# Shaping a nanobody against a bacterial HPt domain-containing protein

The target is a bacterial protein containing an HPt (histidine phosphotransfer) domain. The site of interest is a largely helical surface that mixes hydrophobic and charged side chains.

Target sequence: MSTEKIRVAIDPDLQDLIPGFLENRGKDLGKMREALLAEDLEILRSIGHSLKGVGGGYGFHRISEIGAAIETSAKAGDLDSITPQLDNLADYLERLEVVYE

Starting nanobody (VHH) sequence: QVQLVETGGGLVQPGGSLRLSCTASGFLFGFYAMNWVRQAPGKGLEWLSGISGFTVRKYYADSVKGRFTISRDNAKNTLYLQMNSLQPDDTAVYFCAKSGGRGILVNLNAPGIIWGQGTQVTVSS

Numbering runs sequentially along each chain and follows no antibody scheme. At the start, the binder's Phe31 in CDR1 rests against target Leu22 and Leu93. Its Phe54 and Thr55 in CDR2 meet the surface around target Ala90 and Glu94, while its Arg102 in CDR3 hydrogen-bonds to the target backbone.

All structures and binding outcomes here are computed, not measured. Each trial is compared with the current lead, the best design up to that point, and its changes carry forward only if it improves on that lead.

## CDR2 and CDR1 against the helices

Trial 1. What does V56L, a longer hydrophobic side chain in CDR2, do to the starting design?

Result: The variant is a better predicted binder and becomes the current lead. Leu56 only grazes target Arg33, as valine does, and binder Phe31 loses its contact with target Leu93. These contacts do not explain the gain.

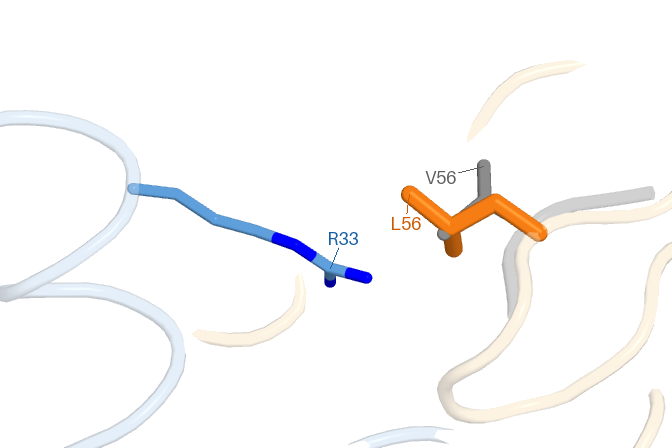
V56L is shown beside target Arg33, with the old side chain in gray, the new one in orange and the target in blue. The close-ups each come from a single predicted structure, whose polar contacts are dashed; the text goes by what most predictions agree on, which may be fewer bonds.

Trial 2. How does the design fare when F54Y adds a hydroxyl to this CDR2 ring?

Result: It is a poorer predicted binder. Phe54 nestles among target Gly26, Leu29, Ala90, Leu93 and Glu94, with backbone hydrogen bonds to Arg33 and Glu94. The tyrosine variant cannot be placed reliably, but such a largely nonpolar setting may leave a hydroxyl without a partner.

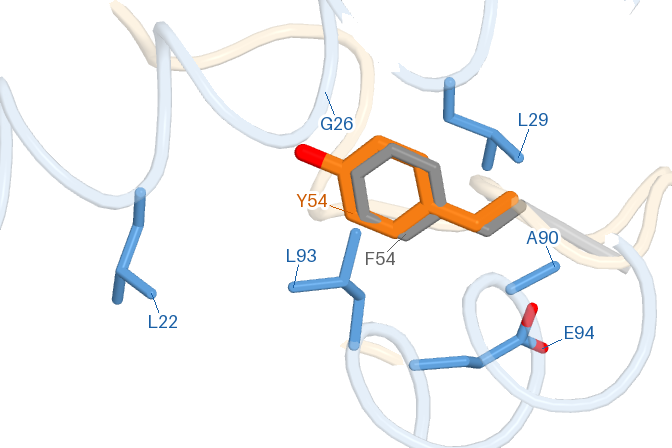
F54Y is shown among target Leu22, Gly26, Leu29, Ala90, Leu93 and Glu94.

Trial 3. What follows when F31A cuts a CDR1 side chain back to a methyl group?

Result: This gives a far poorer predicted binder. Phe31 lies against target Leu22 in the current lead, whereas the alanine variant has no dependable modelled position. A methyl group is probably too short to cover that hydrophobic spot.

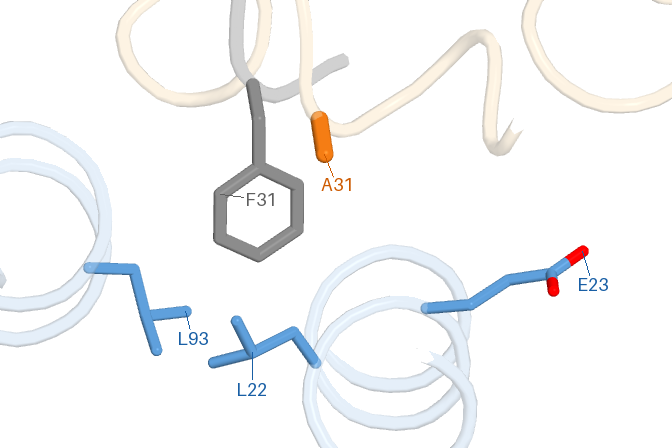
F31A appears with target Leu22, Glu23 and Leu93.

Trial 4. What is the effect of shrinking neighbouring CDR2 residues with T55S and L56G?

Result: The pair makes a much poorer predicted binder, whose placement is uncertain. In the current lead, Thr55 touches target Ala90, Asp91 and Glu94 and hydrogen-bonds to Glu94, while Leu56 brushes Arg33. Lost packing or a more flexible loop could be responsible, and the two changes cannot be separated.

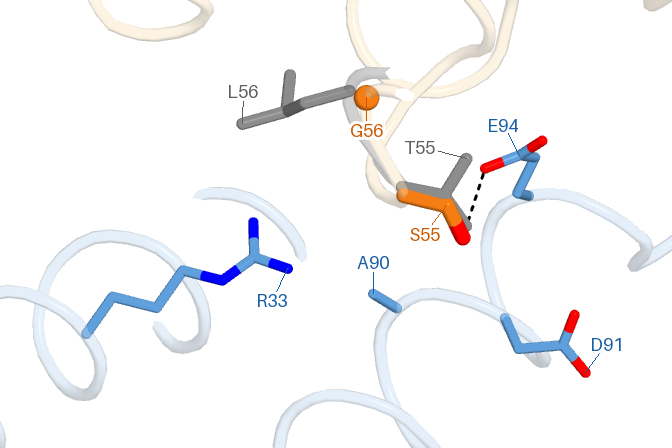
T55S and L56G are drawn with target Arg33, Ala90, Asp91 and Glu94.

Trial 5. L56D puts a negative charge in CDR2 near target Arg33. How does it compare?

Result: The aspartate variant is a poorer predicted binder. Leucine's light touch on Arg33 gives way to no lasting target contact, and binder Phe54 stops packing against target Glu94. A nearby opposite charge does not guarantee a salt bridge.

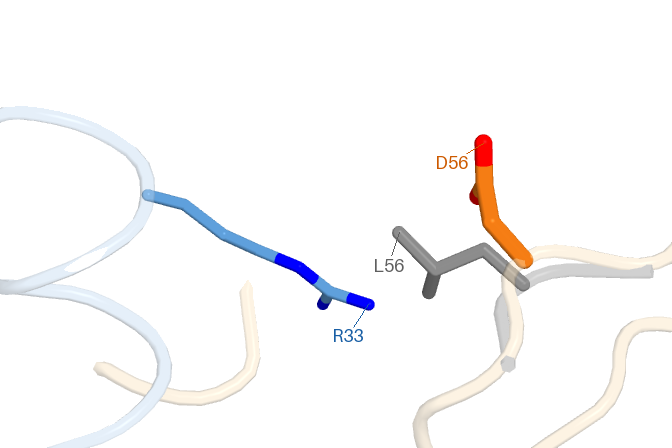
L56D is shown with target Arg33.

## The loops around target Glu94

Trial 6. What happens when G53D gives a CDR2 glycine an acidic side chain?

Result: The design becomes a far poorer predicted binder. Gly53 just reaches target Glu94, and no trustworthy arrangement emerges for the variant. Aspartate may crowd this spot, repel the glutamate, or both.

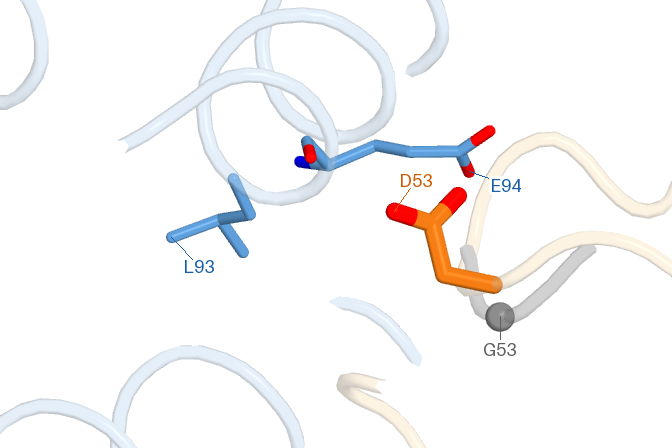
G53D is laid onto the earlier design's pose, beside target Leu93 and Glu94.

Trial 7. How does R102I, which trades a charged CDR3 residue for a hydrophobic one, affect the design?

Result: It yields a much poorer predicted binder. Arg102 hydrogen-bonds to the backbone of target Leu93, Glu94 and Leu96 and leans on Glu94. The variant's contacts are uncertain, but an isoleucine side chain cannot donate hydrogen bonds, which likely explains the loss.

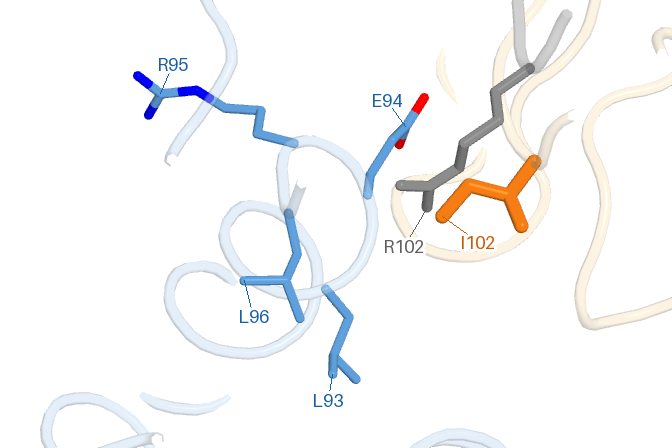
R102I appears with target Leu93, Glu94, Arg95 and Leu96.

Trial 8. What comes of combining F31L in CDR1 with G53A in CDR2?

Result: The combination is a better predicted binder, and both changes join V56L in the current lead. Where Phe31 meets only target Leu22, Leu31 also reaches Pro19 and Glu23. Ala53 turns glycine's marginal contact with target Glu94 into a backbone hydrogen bond. Elsewhere, binder Leu56 settles against target Arg33, while binder Thr55 gives up its side-chain hydrogen bond to Glu94. Leucine may fit the helix more closely and alanine may steady the loop, but neither can be credited alone.

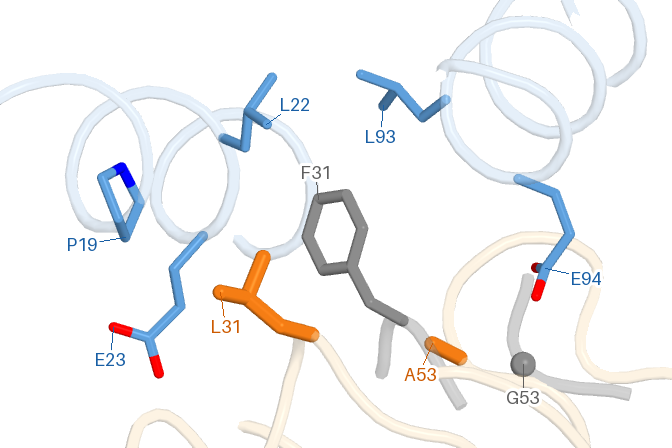
F31L and G53A are shown with target Pro19, Leu22, Glu23, Leu93 and Glu94.

Trial 9. S52Y replaces a small CDR2 residue with a large aromatic one. What is the outcome?

Result: Tyrosine gives a better predicted binder and is carried forward. Ser52 makes only glancing contact with target Glu94, whereas Tyr52 lies against both Glu94 and Met1. The ring appears to fill space that serine cannot reach.

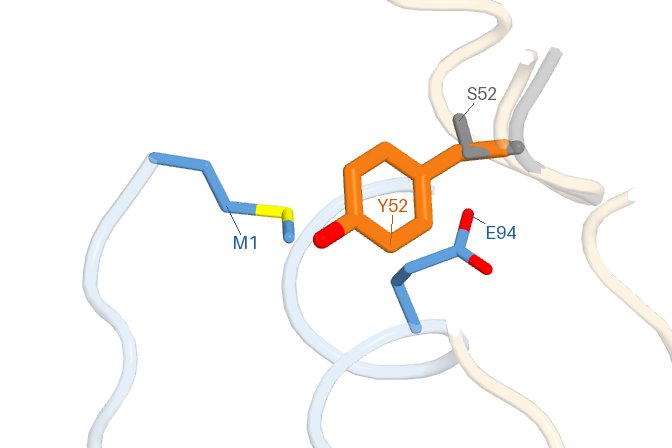
S52Y is drawn with target Met1 and Glu94.

Trial 10. How does the design respond to L56E in CDR2 together with R102Y in CDR3?

Result: It is a far poorer predicted binder, with no well-defined position on the target. The current lead rests Leu56 on target Arg33 and bonds Arg102 to the backbone of target Leu93 and Leu96. Trial 7 makes the loss of arginine a plausible cause, though either change could contribute.

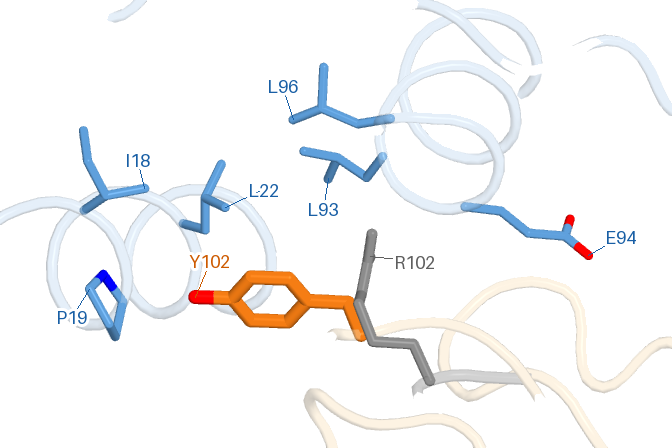
R102Y is shown with target Ile18, Pro19, Leu22, Leu93, Glu94 and Leu96.

## CDR2 along target Met1, Glu94 and Arg33

Trial 11. What does Y52K do by placing a positive charge near target Glu94?

Result: Lysine makes this a much poorer predicted binder. It keeps tyrosine's packing against Glu94 but forms no salt bridge and loses target Met1. A slim, charged chain seems a weak substitute for a broad ring here.

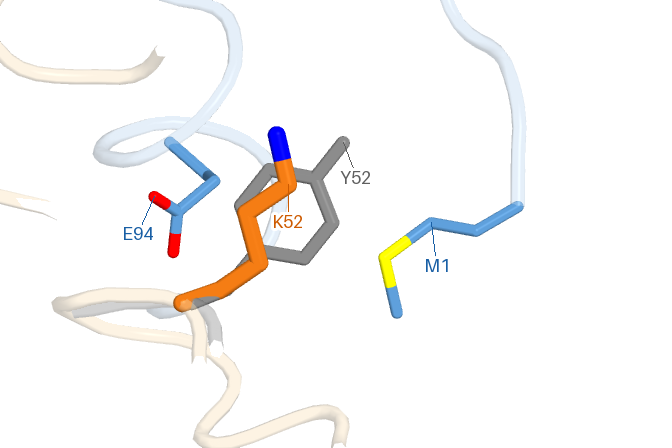
Y52K appears beside target Met1 and Glu94.

Trial 12. Where do the CDR2 changes A53H and R57M leave the design?

Result: They leave it a far poorer predicted binder. His53 lacks alanine's backbone hydrogen bond to target Glu94 and only skims that residue and Gly26. Met57 scarcely reaches target Met1, against which Arg57 rests. Both positions lose contact, so the blame cannot be assigned to one.

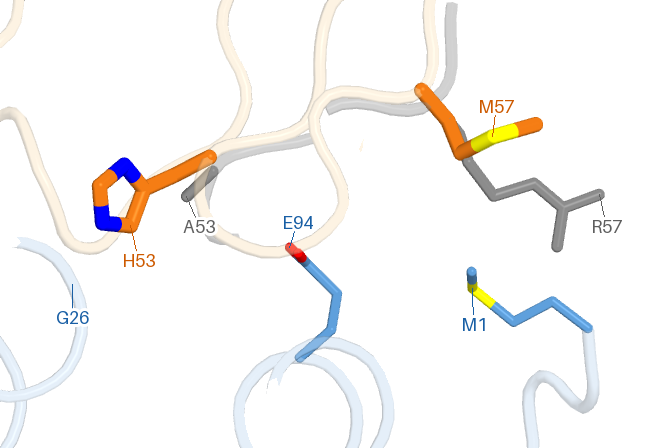
A53H and R57M are shown with target Met1, Gly26 and Glu94.

Trial 13. What about A53K alone, which sets a lysine next to target Glu94?

Result: The variant is a much poorer predicted binder. Lys53 keeps the backbone hydrogen bond to Glu94 and even adds a salt bridge, but binder Arg102 loses its bond to the backbone of target Leu93. Taken with the aspartate and histidine variants, this suggests that small size matters more than charge at position 53.

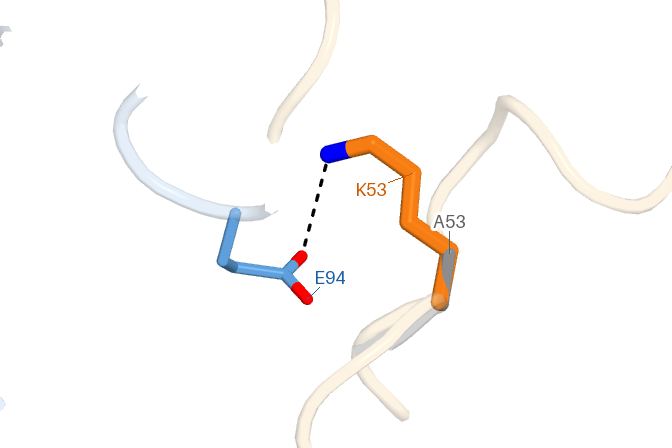
A53K is drawn with target Glu94.

Trial 14. How do T55I and L56E, one more hydrophobic and the other acidic, perform together?

Result: Together they produce a far poorer predicted binder. Ile55 retains threonine's contacts with target Ala90 and Glu94 and adds Met1 and Asp91. Glu56 lies against target Arg33, as leucine does, and gains a salt bridge to it. The contacts do not account for the decline, so a richer-looking interface can mislead.

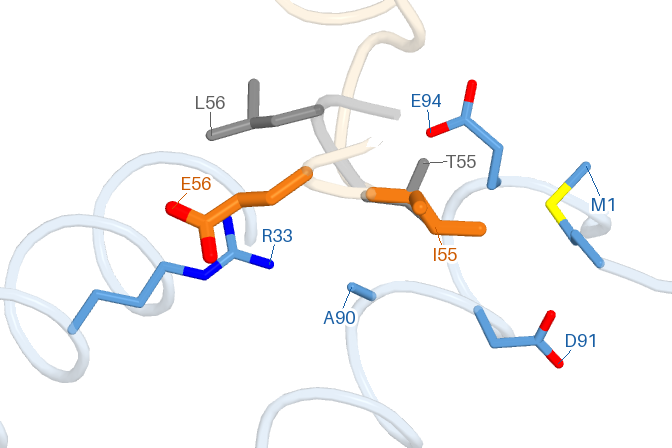
T55I and L56E appear with target Met1, Arg33, Ala90, Asp91 and Glu94.

## Across CDR1, CDR2 and CDR3

Trial 15. What happens when CDR1 takes both L28P and L31M?

Result: The design is a poorer predicted binder. Leu28 touches target Pro19 and Glu23, while Pro28 keeps only Glu23. Met31 holds Leu31's contacts with target Pro19 and Leu22 but loses Glu23. Binder Phe54 gains contact with Leu22, apparently too little to offset the thinner CDR1 coverage. Either change, or both, could be responsible.

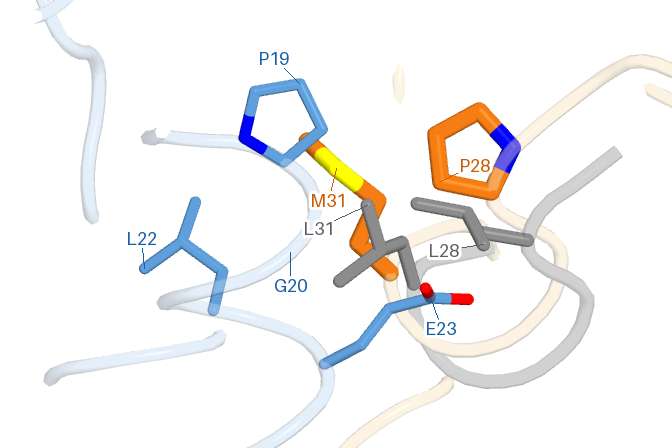
L28P and L31M are shown with target Pro19, Gly20, Leu22 and Glu23.

Trial 16. With Y52R, how does arginine's flat, charged group compare with the ring in CDR2?

Result: Arginine gives a poorer predicted binder. Like lysine, it stays against target Glu94 and loses tyrosine's contact with Met1. Binder Gly30 gains a backbone hydrogen bond to target Glu23, which may be why the setback is smaller than with lysine.

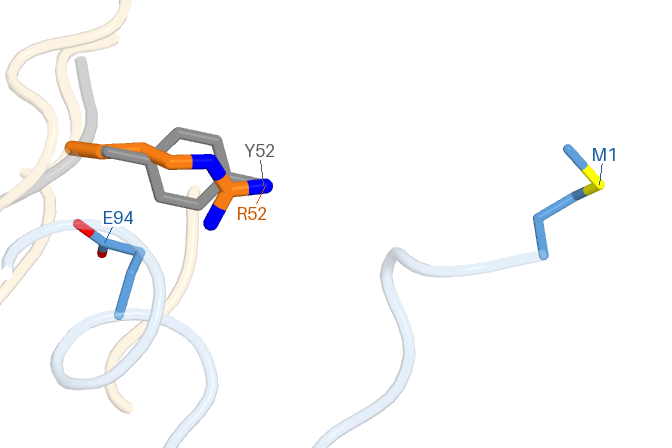
Y52R is drawn beside target Met1 and Glu94.

Trial 17. What is the effect of reversing a CDR2 charge with R57E while making R102Y in CDR3?

Result: This is a much poorer predicted binder, and its placement is unresolved. The changes remove Arg57, which rests on target Met1, and Arg102, which bonds to the backbone of target Leu93 and Leu96. Every variant lacking Arg102 fares badly, although the share due to R57E is unknown.

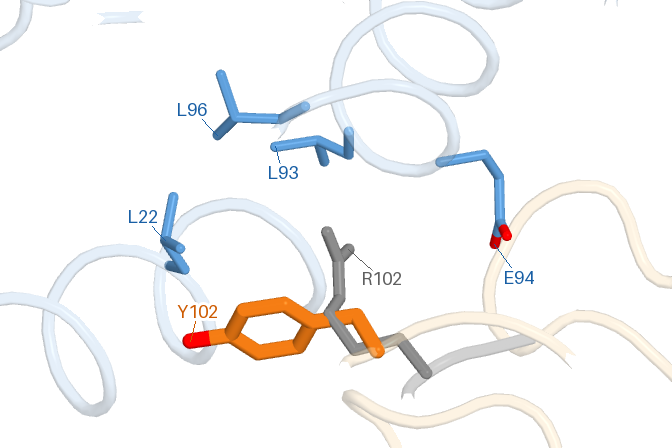
R102Y appears with target Leu22, Leu93, Glu94 and Leu96.

## The whole interface

The best design is that of trial 9, carrying F31L, S52Y, G53A and V56L. It is a far better predicted binder than the start, and its interface is modelled with confidence.

Final sequence: QVQLVETGGGLVQPGGSLRLSCTASGFLFGLYAMNWVRQAPGKGLEWLSGIYAFTLRKYYADSVKGRFTISRDNAKNTLYLQMNSLQPDDTAVYFCAKSGGRGILVNLNAPGIIWGQGTQVTVSS

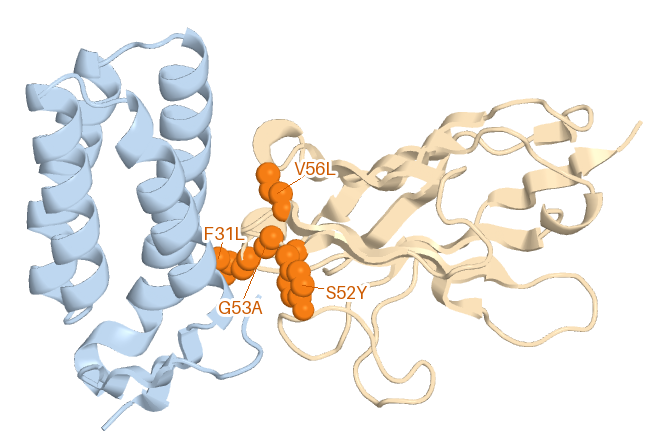
The final complex is shown with the target in pale blue, the binder in pale orange and the side chains that differ from the start as orange spheres.

The predictions favor a binder whose CDR2 carries most of the interface. Phenylalanine suits position 54, on the patch around target Leu29, Ala90 and Leu93. Around target Glu94, the preferred binder residues are a tyrosine at 52 that also reaches target Met1, a small residue such as alanine at 53, and threonine at 55. Binder Leu56 and Arg57 cover target Arg33 and Met1 respectively. In CDR1, leucines at 28 and 31 suit the helix around target Pro19 and Glu23, and in CDR3, arginine at 102 supplies hydrogen bonds to the target backbone. The preferences at 28, 55 and 57 are less certain because they rest on paired changes alone.

The predictions argue against replacing binder Arg102, adding a hydroxyl at 54, shrinking 31 to alanine or putting bulk at 53. They also discourage matching the target's charges with basic residues at 52 or 53 or acidic ones at 56. On this surface they favor well-fitted packing and backbone hydrogen bonds over added salt bridges.